# Changing an antibody Fv against a Serratia phage tail assembly protein

The target was a phage tail assembly protein from Serratia, possibly a single domain of it. The site combined a helical surface, bearing both acidic and hydrophobic side chains, with a charged loop near the C-terminus.

Target sequence: MSYPANTKEIKFYSPLTLENGSQLTSVLMREPLVRDRIEFSRMKGNDLENEVAMIANLCNMNVADVERLTSADFSQLEDMFNDFLLPPDKREKSTSSEG

Starting Fv: VH: QVQLQESGPGLVQPSQSLSITCTVSGFSLSVSVIHWVRQSPGKGLEWLGVIRRKGKTNYNAAFISRLSISKDNSKSQVFFKMNSLQTNDTAIYFCVRPIGLFWTLGYWGQGTLVTVSA VL: DVLMTQTPLSLPVSLGDQASISCRSSQTLQEYFGFTLLEWYLQKPGQSPKLLIYKVSKRFSGVPDRFSGSGSGTDFTLKISRVEAADLGVYYCFQRDLLESTFGGGTKLEIK

Predicted starting complex, target first:
């Protein structure tokens, strides 16, 4: 039995031009599962490399594309991840998720 | 270059309110979490509260009845207000920007000394 | 409601000594994503606190390898293998519960 993943939208301040030429203006981050924690525990990189790889997976992005985000937009992804670790009633509401 | 700078009143009388402004630069306040910490001679460091990206706050339970944190993203300013000061509220007050996952406290302001004295 | 108790409150040492600082929580710390968010900070007089250790045992960038953190459950330890003059100051443990966080009372590392 599997549960539907919860997702939240992050709108980038600086849209990213992907390797294929298309422009990425927002991403959906899915709620981390215990499986994601297991996968993270198996990673062999340094802390930042592992963080980037995990965030890329949660957002369905290539690692190389995450590495090209501005610090401000990457910080948005980090904050959303942290927010997902809270009980649902303690999380910040996202107005972008209604759009 | 991430920077935070606290500006407070210096001297405050007991029973009055404290207002401190944290002005930030080198990052956008709209995408950031800001913590408040104080250091007093009697208790060392105390975590006071946090304002999150969209404005939701969490406060240390010991201060929740008299503490209010707000911000103005367009001015890059976070506002700390604490009511009903007592002499044991004399402390250096810091605003702090966390780093990375799990909000580790990496970027600290210089701190502003607030003395509560009759 | 988590209380963090540090011992000792004052730790006099000679330069070159090993130092050990204990931090005990009143309850098992909440884990986030499988991590215990226990941190150590050093504050020197007139300076802002500086992060030394996060996630119990991870050294922050630029922190010498003579600093090590360990522990689990309710008992945590910071060790300094060879104290240098630059290490003197007040050490704080810090438990991080994303929504509400608590410092220990501090340990002053000072010369005998």
């Amino acid at each position: 039995m599997s549960y539907p993943a919860n997702t939240k939208e992050i709108k980038f301040y600086s849209p990213l031009t992907l390797e294929n030429g298309s422009q990425l203006t927002s991403v959906l981050m899915r709620e981390p599962l215990v499986r994601d924690r297991i996968e993270f525990s198996r990673m062999k990189g340094n802390d930042l490399e592992n963080e980037v790889a995990m965030i890329a997976n949660l957002c369905n992005m290539n690692v190389a594309d995450v590495e090209r985000l501005t610090s401000a937009d990457f910080s948005q992804l980090e904050d959303m991840f942290n927010d997902f670790l809270l009980p649902p009633d303690k999380r910040e509401k996202s107005t972008s998720s209604e759009g | 270059q991430v920077q935070l700078q606290e500006s407070g009143p210096g001297l405050v009388q007991p029973s009055q309110s404290l207002s401190i402004t944290c002005t930030v630069s080198g990052f956008s306040l709209s995408v950031s979490v800001i913590h408040w910490v104080r250091q007093s001679p009697g208790k060392g460091l105390e975590w006071l509260g946090v304002i999150r990206r969209k404005g939701k706050t969490n406060y240390n339970a010991a201060f929740i009845s008299r503490l209010s944190i707000s911000k103005d993203n367009s001015k890059s300013q976070v506002f700390f207000k604490m009511n009903s000061l007592q002499t044991n509220d004399t402390a250096i007050y810091f605003c702090v920007r966390p780093i990375g996952l799990f909000w580790t406290l990496g970027y600290w302001g210089q701190g502003t000394l607030v003395t509560v004295s009759a | 409601d988590v209380l963090m108790t540090q011992t000792p409150l004052s730790l006099p040492v000679s330069l070159g000594d090993q130092a050990s600082i204990s931090c005990r929580s009143s309850q098992t710390l909440q884990e986030y994503f499988g991590f215990t968010l226990l941190e150590w900070y050093l504050q020197k007089p007139g300076q802002s606190p500086k992060l030394l250790i996060y996630k119990v045992s991870k050294r922050f960038s630029g922190v010498p390898d003579r600093f090590s953190g360990s522990g689990s459950g309710t008992d945590f330890t910071l060790k300094i293998s060879r104290v240098e003059a630059a290490d003197l100051g007040v050490y704080y443990c810090f438990q991080r519960d994303l929504l509400e966080s608590t410092f220990g009372g501090g340990t002053k590392l000072e010369i005998k």

All structures and outcomes were computed rather than measured, so even believable effects on binding remain predictions.

Antibody residues are marked HC (heavy chain) or LC (light chain) and numbered sequentially along each chain; unmarked residues belong to the target. Each candidate was built from and compared with the reference, the best design up to that point.

## 1. HC R52L/R53K/L101R

In CDR-H2, HC R52 formed a salt bridge with D83, and the HC R53 backbone hydrogen-bonded to E92. In CDR-H3, HC L101 lay against E51, E78 and F81.

The candidate was far inferior by the score and could not be placed reliably on the target. Removing a salt bridge while putting charge beside F81 may have been responsible.

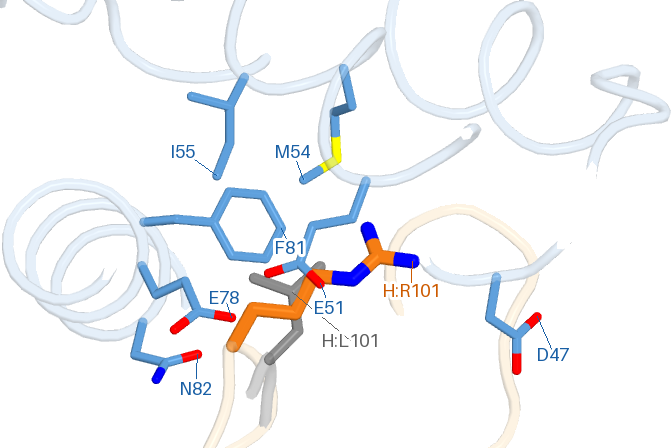
HC L101R near E51, E78 and F81, with the old side chain gray, the new one orange and target residues blue. In every panel, a dashed line is a polar contact in that particular model; the discussion ignores those that don't recur across predictions.

## 2. HC K56N/F102I

HC K56 hydrogen-bonded to the backbone of D89, K90 and R91, while HC F102 rested on F81 and L85.

By the score, this pair was inferior. The asparagine held only E92, the isoleucine merely grazed F81 and N82, and HC W103 lost its hydrogen bond to D79. Both replacements probably lacked the necessary reach.

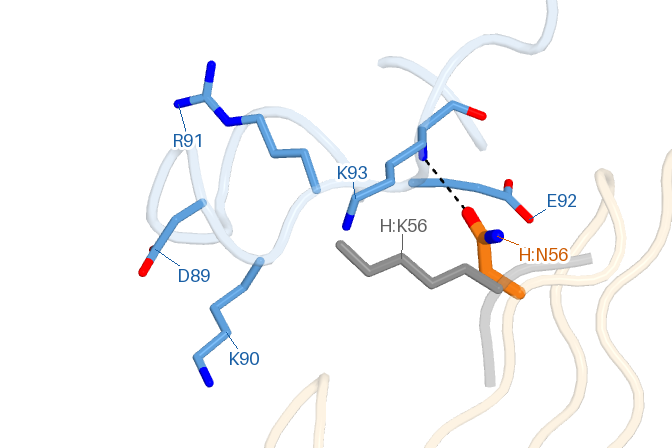
HC K56N beside the target loop from D89 to K93.

## 3. HC V31I/V33I

In CDR-H1, HC V31 touched Y13 and Q76, and HC V33 just brushed D79.

The result was superior by the score and became the reference. HC I31 kept the same partners, and HC I33 had no lasting contact. HC W103 gained packing against D83 and L86, so the extra bulk may have helped indirectly, by shifting CDR-H3.

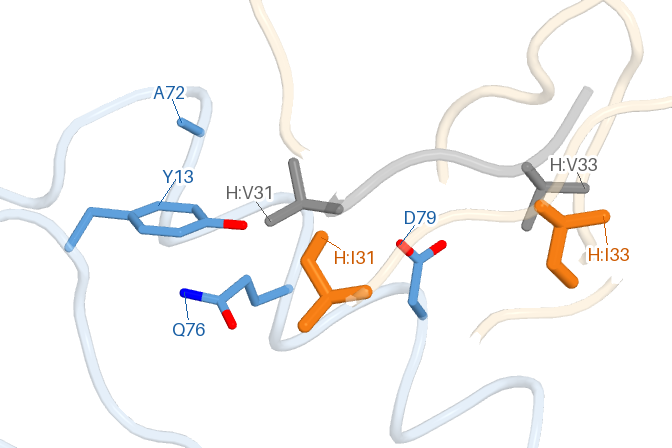
HC V31I/V33I with Y13, A72, Q76 and D79.

## 4. HC S28P, LC L98F

HC S28 in CDR-H1 hydrogen-bonded to Y13, and LC L98 in CDR-L3 sat against L85 and L86.

This combination proved inferior by the score. Proline traded the hydrogen bond for contact with A72, and phenylalanine added N82. However, HC W103 lost its packing against D83 and L86, which perhaps outweighed those gains.

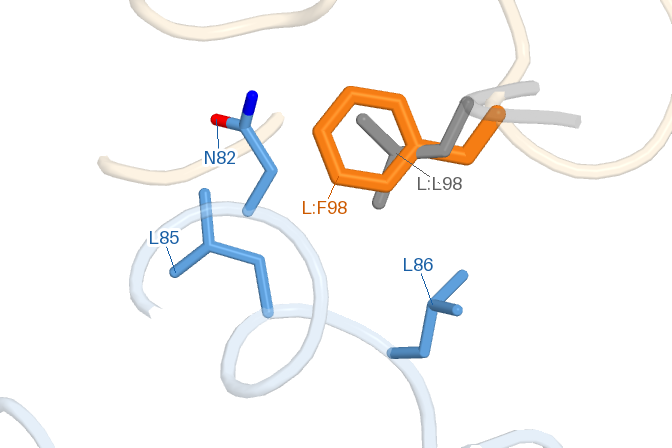
LC L98F with N82, L85 and L86.

## 5. HC P98A, LC F35L/L98F

HC P98 in CDR-H3 had no stable contact. LC F35 in CDR-L1 touched F40, and LC L98 touched L85 and L86.

Superior by the score, this became the reference. LC L35 hardly reached F40 and LC F98 touched only L86, but HC R52 gained salt bridges to D79 and E92. Removing the proline may have let the loops resettle, although no change was isolated.

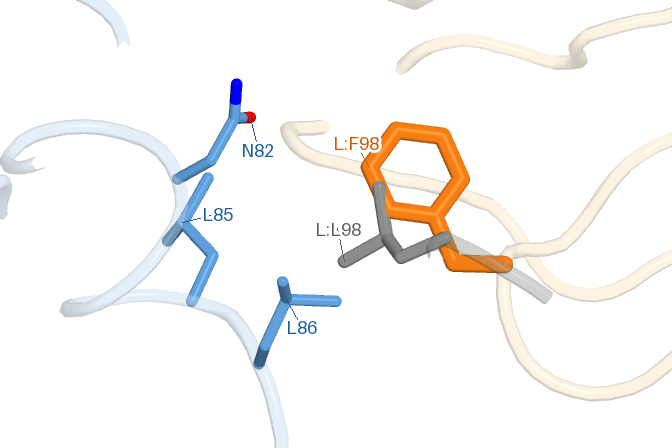
LC L98F beside N82, L85 and L86.

## 6. HC R52K, LC F33W/G34H/L99I

HC R52 paired with D79, D83 and E92. LC F33 in CDR-L1 filled a pocket that included F40, M54, F81 and L85. LC G34 skimmed R37, and LC L99 touched P87 and K90.

The outcome was far inferior by the score. Tryptophan kept the pocket and added hydrogen bonds, histidine met V34, and isoleucine met L86. Lysine lost all of the arginine's salt bridges, a likely cause, since its amine cannot span carboxylates as guanidinium can.

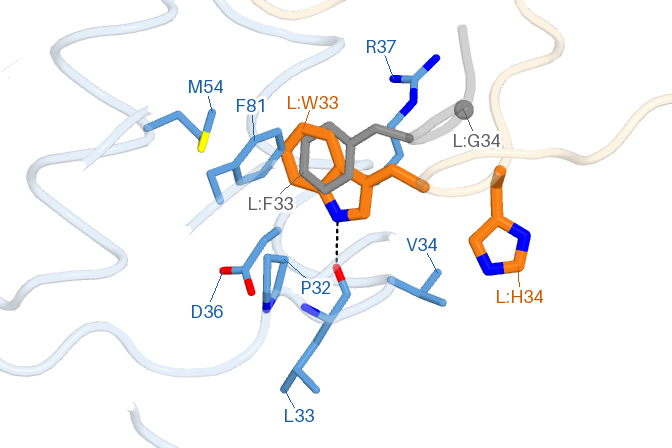
LC F33W/G34H with L33, V34, R37, M54 and F81.

## 7. LC F60A/R96G

Neither LC F60 in CDR-L2 nor LC R96 in CDR-L3 contacted the target consistently.

The candidate was about level by the score, so the reference stayed. The new residues also made no steady contact, and shifts elsewhere, including loss of the HC R52 bridge to D79, apparently mattered little overall.

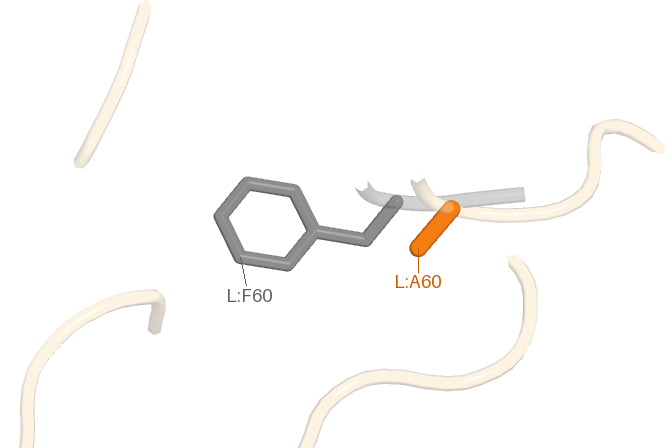
LC F60A, with no target residue close enough to draw.

## 8. HC S32A, LC Q30V

HC S32 and LC Q30, each in its chain's first CDR, had no regular target partner.

By the score, little changed, and neither change was kept. Alanine and valine likewise stayed off the target, suggesting that these polar groups were dispensable.

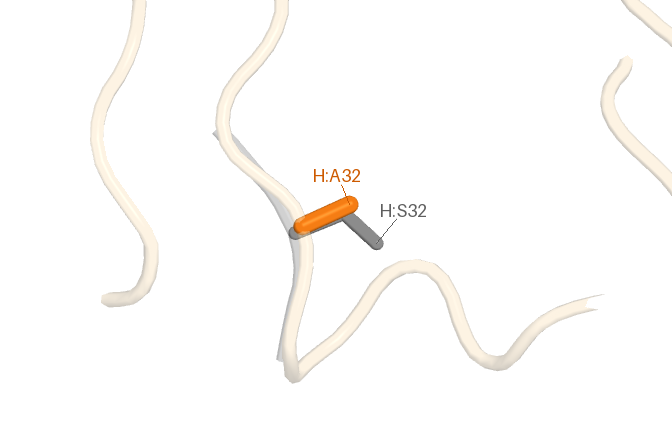
HC S32A, with no target residue in drawing range.

## 9. HC R52K/L101I, LC K55G/L99V

HC R52 held its acidic cluster, and HC L101 touched E51, E78 and F81. LC K55 in CDR-L2 paired with D47, and LC L99 met P87 and K90.

This set came out far inferior by the score. Isoleucine preserved the contacts of HC L101, but the other positions lost theirs. The missing salt bridges were the likeliest explanation.

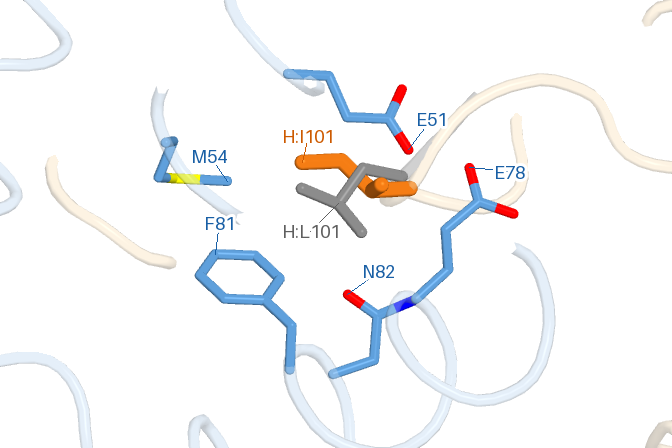
HC L101I with E51, E78, F81 and N82.

## 10. HC L101H, LC K55R

HC L101 lay among E51, E78 and F81, and LC K55 bridged to D47.

The pair was far inferior by the score, even though histidine added hydrogen bonds to E51 and N82 and arginine kept the bridge. Burying a polar ring may have cost more than those bonds repaid. CDR-H2 also lost contacts with D79, D89 and K90.

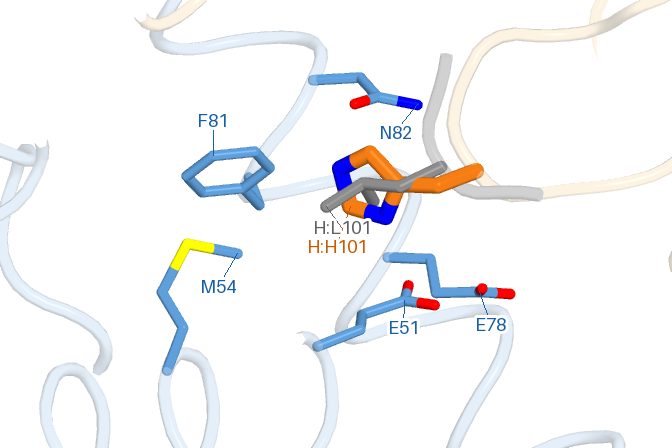
HC L101H among E51, M54, E78, F81 and N82.

## 11. HC K54E/L101I, LC F33N/F98Y

HC K54 rested against E92, and HC L101 against E51, E78 and F81. LC F33 occupied its pocket, and LC F98 touched L86.

Far inferior by the score, the candidate had no dependable binding geometry. Plausibly, glutamate repelled E92 and asparagine left the hydrophobic pocket poorly filled.

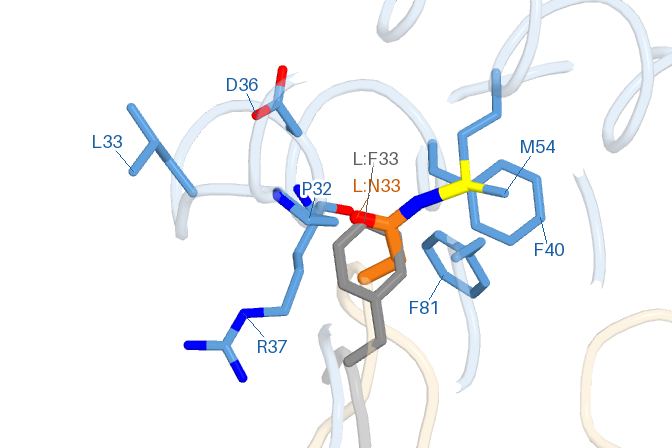
LC F33N with P32, R37, F40, M54 and F81.

## 12. HC S28P/G106L, LC F60A

HC S28, HC G106 in CDR-H3 and LC F60 all lacked steady target contacts in the reference.

The score put this candidate down as inferior. The replacements had no steady contacts either, yet HC R52 lost its bridges to D79 and D83. Leucine in place of glycine may have distorted CDR-H3, but the direct contacts offered no explanation.

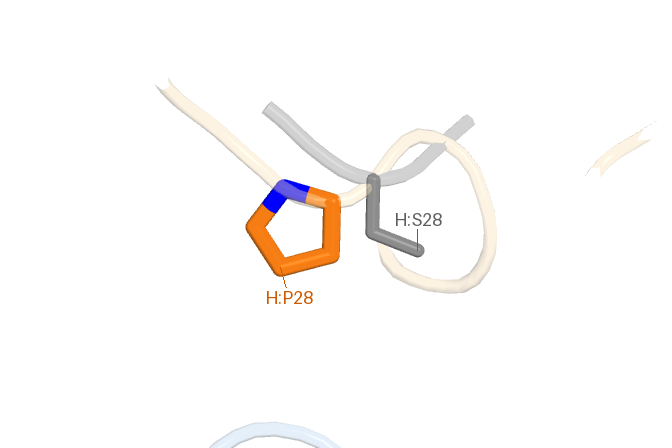
HC S28P, with no target residue near enough to show.

## 13. HC I31L/R52D/R53T

HC I31 touched A72 and S75. HC R52 bridged to D79, D83 and E92, and HC R53 to E78 and D79.

By the score, the result was far inferior, and no trustworthy pose emerged. Removing both arginines and adding an aspartate probably turned attraction to this acidic surface into repulsion.

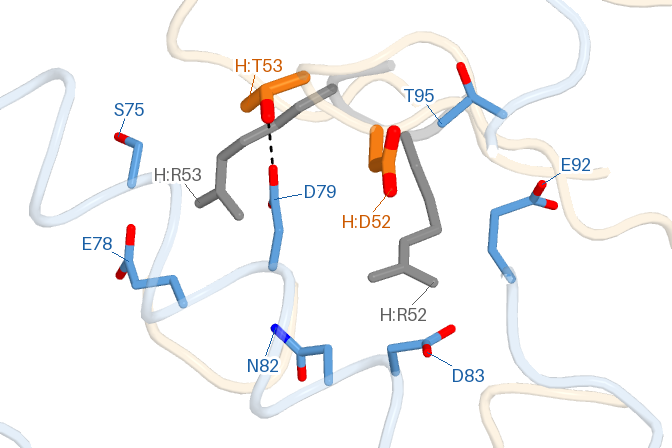
HC R52D/R53T with E78, D79, D83 and E92.

## 14. HC S28P/I31E, LC Q30V/R96G

Of these positions, only HC I31 steadily touched the target, at A72 and S75.

The candidate was superior by the score and took over as the reference. HC E31 hydrogen-bonded to S71 and lay against A72, while the other new residues stayed clear. HC L101 gained I55, and HC W103 bonded to N82. A carboxylate suits a serine hydroxyl and may have contributed, but it was not tested alone.

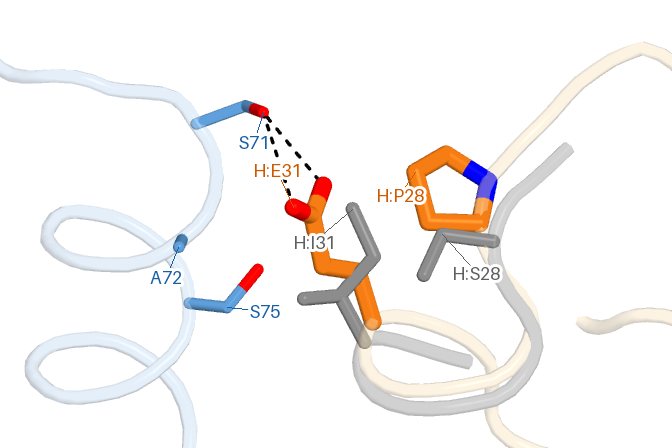
HC S28P/I31E with S71, A72 and S75.

## 15. HC P28S/E31I, LC L35I/F98R

HC P28 had no steady partner, HC E31 bonded to S71, and LC L35 grazed F40. LC F98 covered N82, L85 and L86.

These changes left the design far inferior by the score. HC S28 stayed clear, HC I31 kept only A72, and LC I35 packed against F40. LC R98 bonded to N82 but left both leucines. Losing that hydrophobic cover along with the S71 bond probably hurt.

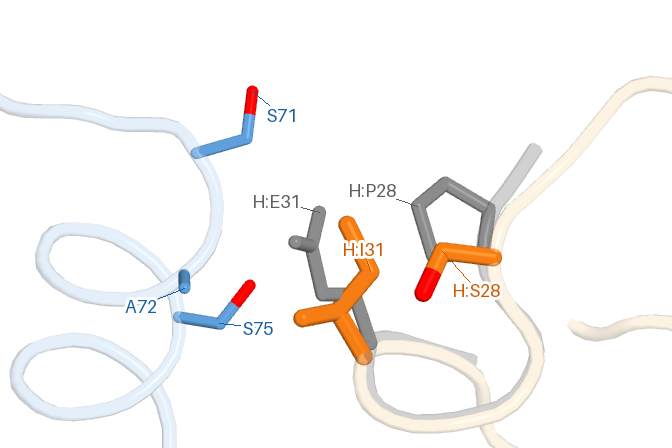
HC P28S/E31I with S71, A72 and S75.

## 16. HC R52L/G55D/L101F, LC F33L

HC R52 bridged to D83 and E92, and the HC G55 backbone bonded to E92. HC L101 and LC F33 both touched F81 and its surroundings.

The design was far inferior by the score, with its placement uncertain. Likely contributors included the lost positive charge, a new acid beside E92 and a poorer fit around F81.

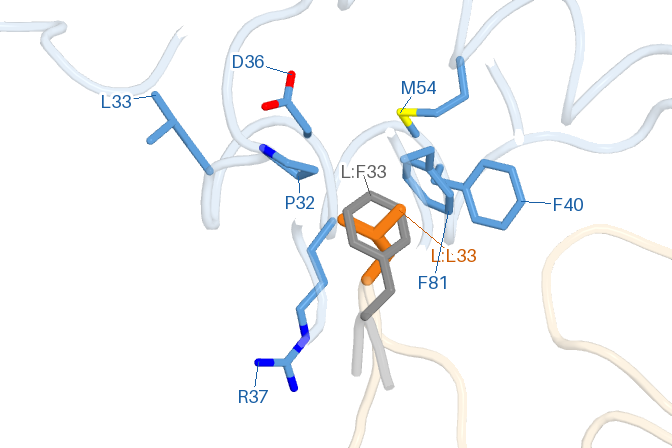
LC F33L with P32, R37, F40, M54 and F81.

## 17. HC R52V/R53Y/F102I

Together, HC R52 and HC R53 paired with E78, D79, D83 and E92, while HC F102 leaned on F81.

This variant was far inferior by the score and gave no reliable complex. Neither valine nor tyrosine offers positive charge, so the acids presumably went unpaired.

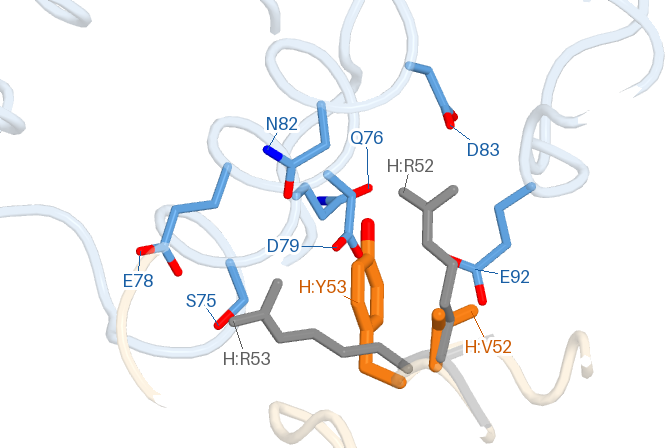
HC R52V/R53Y overlaid on the reference's pose, with E78, D79, D83 and E92.

## 18. HC R53Q/L101Y, LC F33L/G34L

HC R53 bridged to E78 and D79, and HC L101 touched E51, I55, E78 and F81. LC F33 filled its pocket, with LC G34 skimming R37.

By the score, the candidate was far inferior, and its pose was unresolved. Lost charge, an underfilled pocket and crowding by larger side chains were all possible causes.

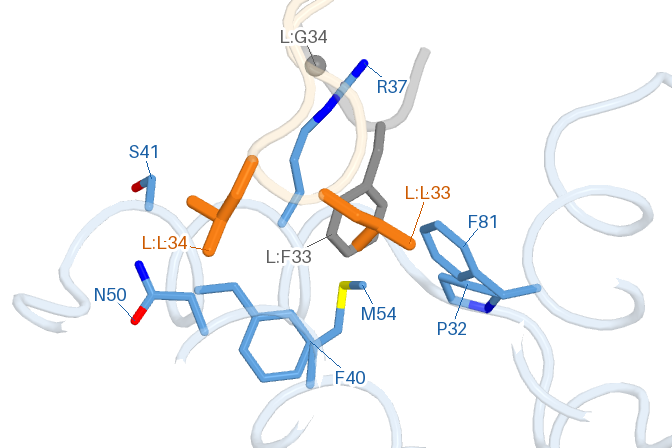
LC F33L/G34L with R37, F40, M54 and F81.

## The best design and what the predictions favor

Candidate 14 was the best overall, far superior to the start by the score. It carried HC S28P/V31E/V33I/P98A and LC Q30V/F35L/R96G/L98F.

Final Fv: VH: QVQLQESGPGLVQPSQSLSITCTVSGFPLSESIIHWVRQSPGKGLEWLGVIRRKGKTNYNAAFISRLSISKDNSKSQVFFKMNSLQTNDTAIYFCVRAIGLFWTLGYWGQGTLVTVSA VL: DVLMTQTPLSLPVSLGDQASISCRSSQTLVEYFGLTLLEWYLQKPGQSPKLLIYKVSKRFSGVPDRFSGSGSGTDFTLKISRVEAADLGVYYCFQGDFLESTFGGGTKLEIK

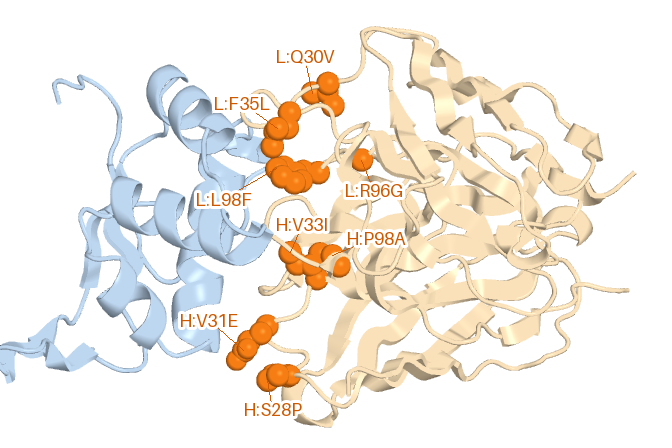
The final complex, with the target pale blue, the binder pale orange and side chains that differ from the start as orange spheres.

The predictions favor arginines at HC 52 and HC 53 facing E78, D79, D83 and E92, with the neighboring CDR-H2 backbone and HC K56 holding the target loop. Every candidate that replaced HC R52, even with lysine, was far inferior, though each carried other changes too.

Around F81 and L85, they favor hydrophobic side chains: phenylalanine at LC 33 and HC 102, leucine at HC 101, and phenylalanine or leucine at LC 98. Hydrogen bonds from HC E31 to S71, HC W103 to N82 and LC Y54 to D47 completed the modelled interface.

They argue against acids in CDR-H2, smaller residues at LC 33, and polar or charged groups at HC 101 or LC 98. Extra hydrogen bonds alone did not ensure better predicted binding.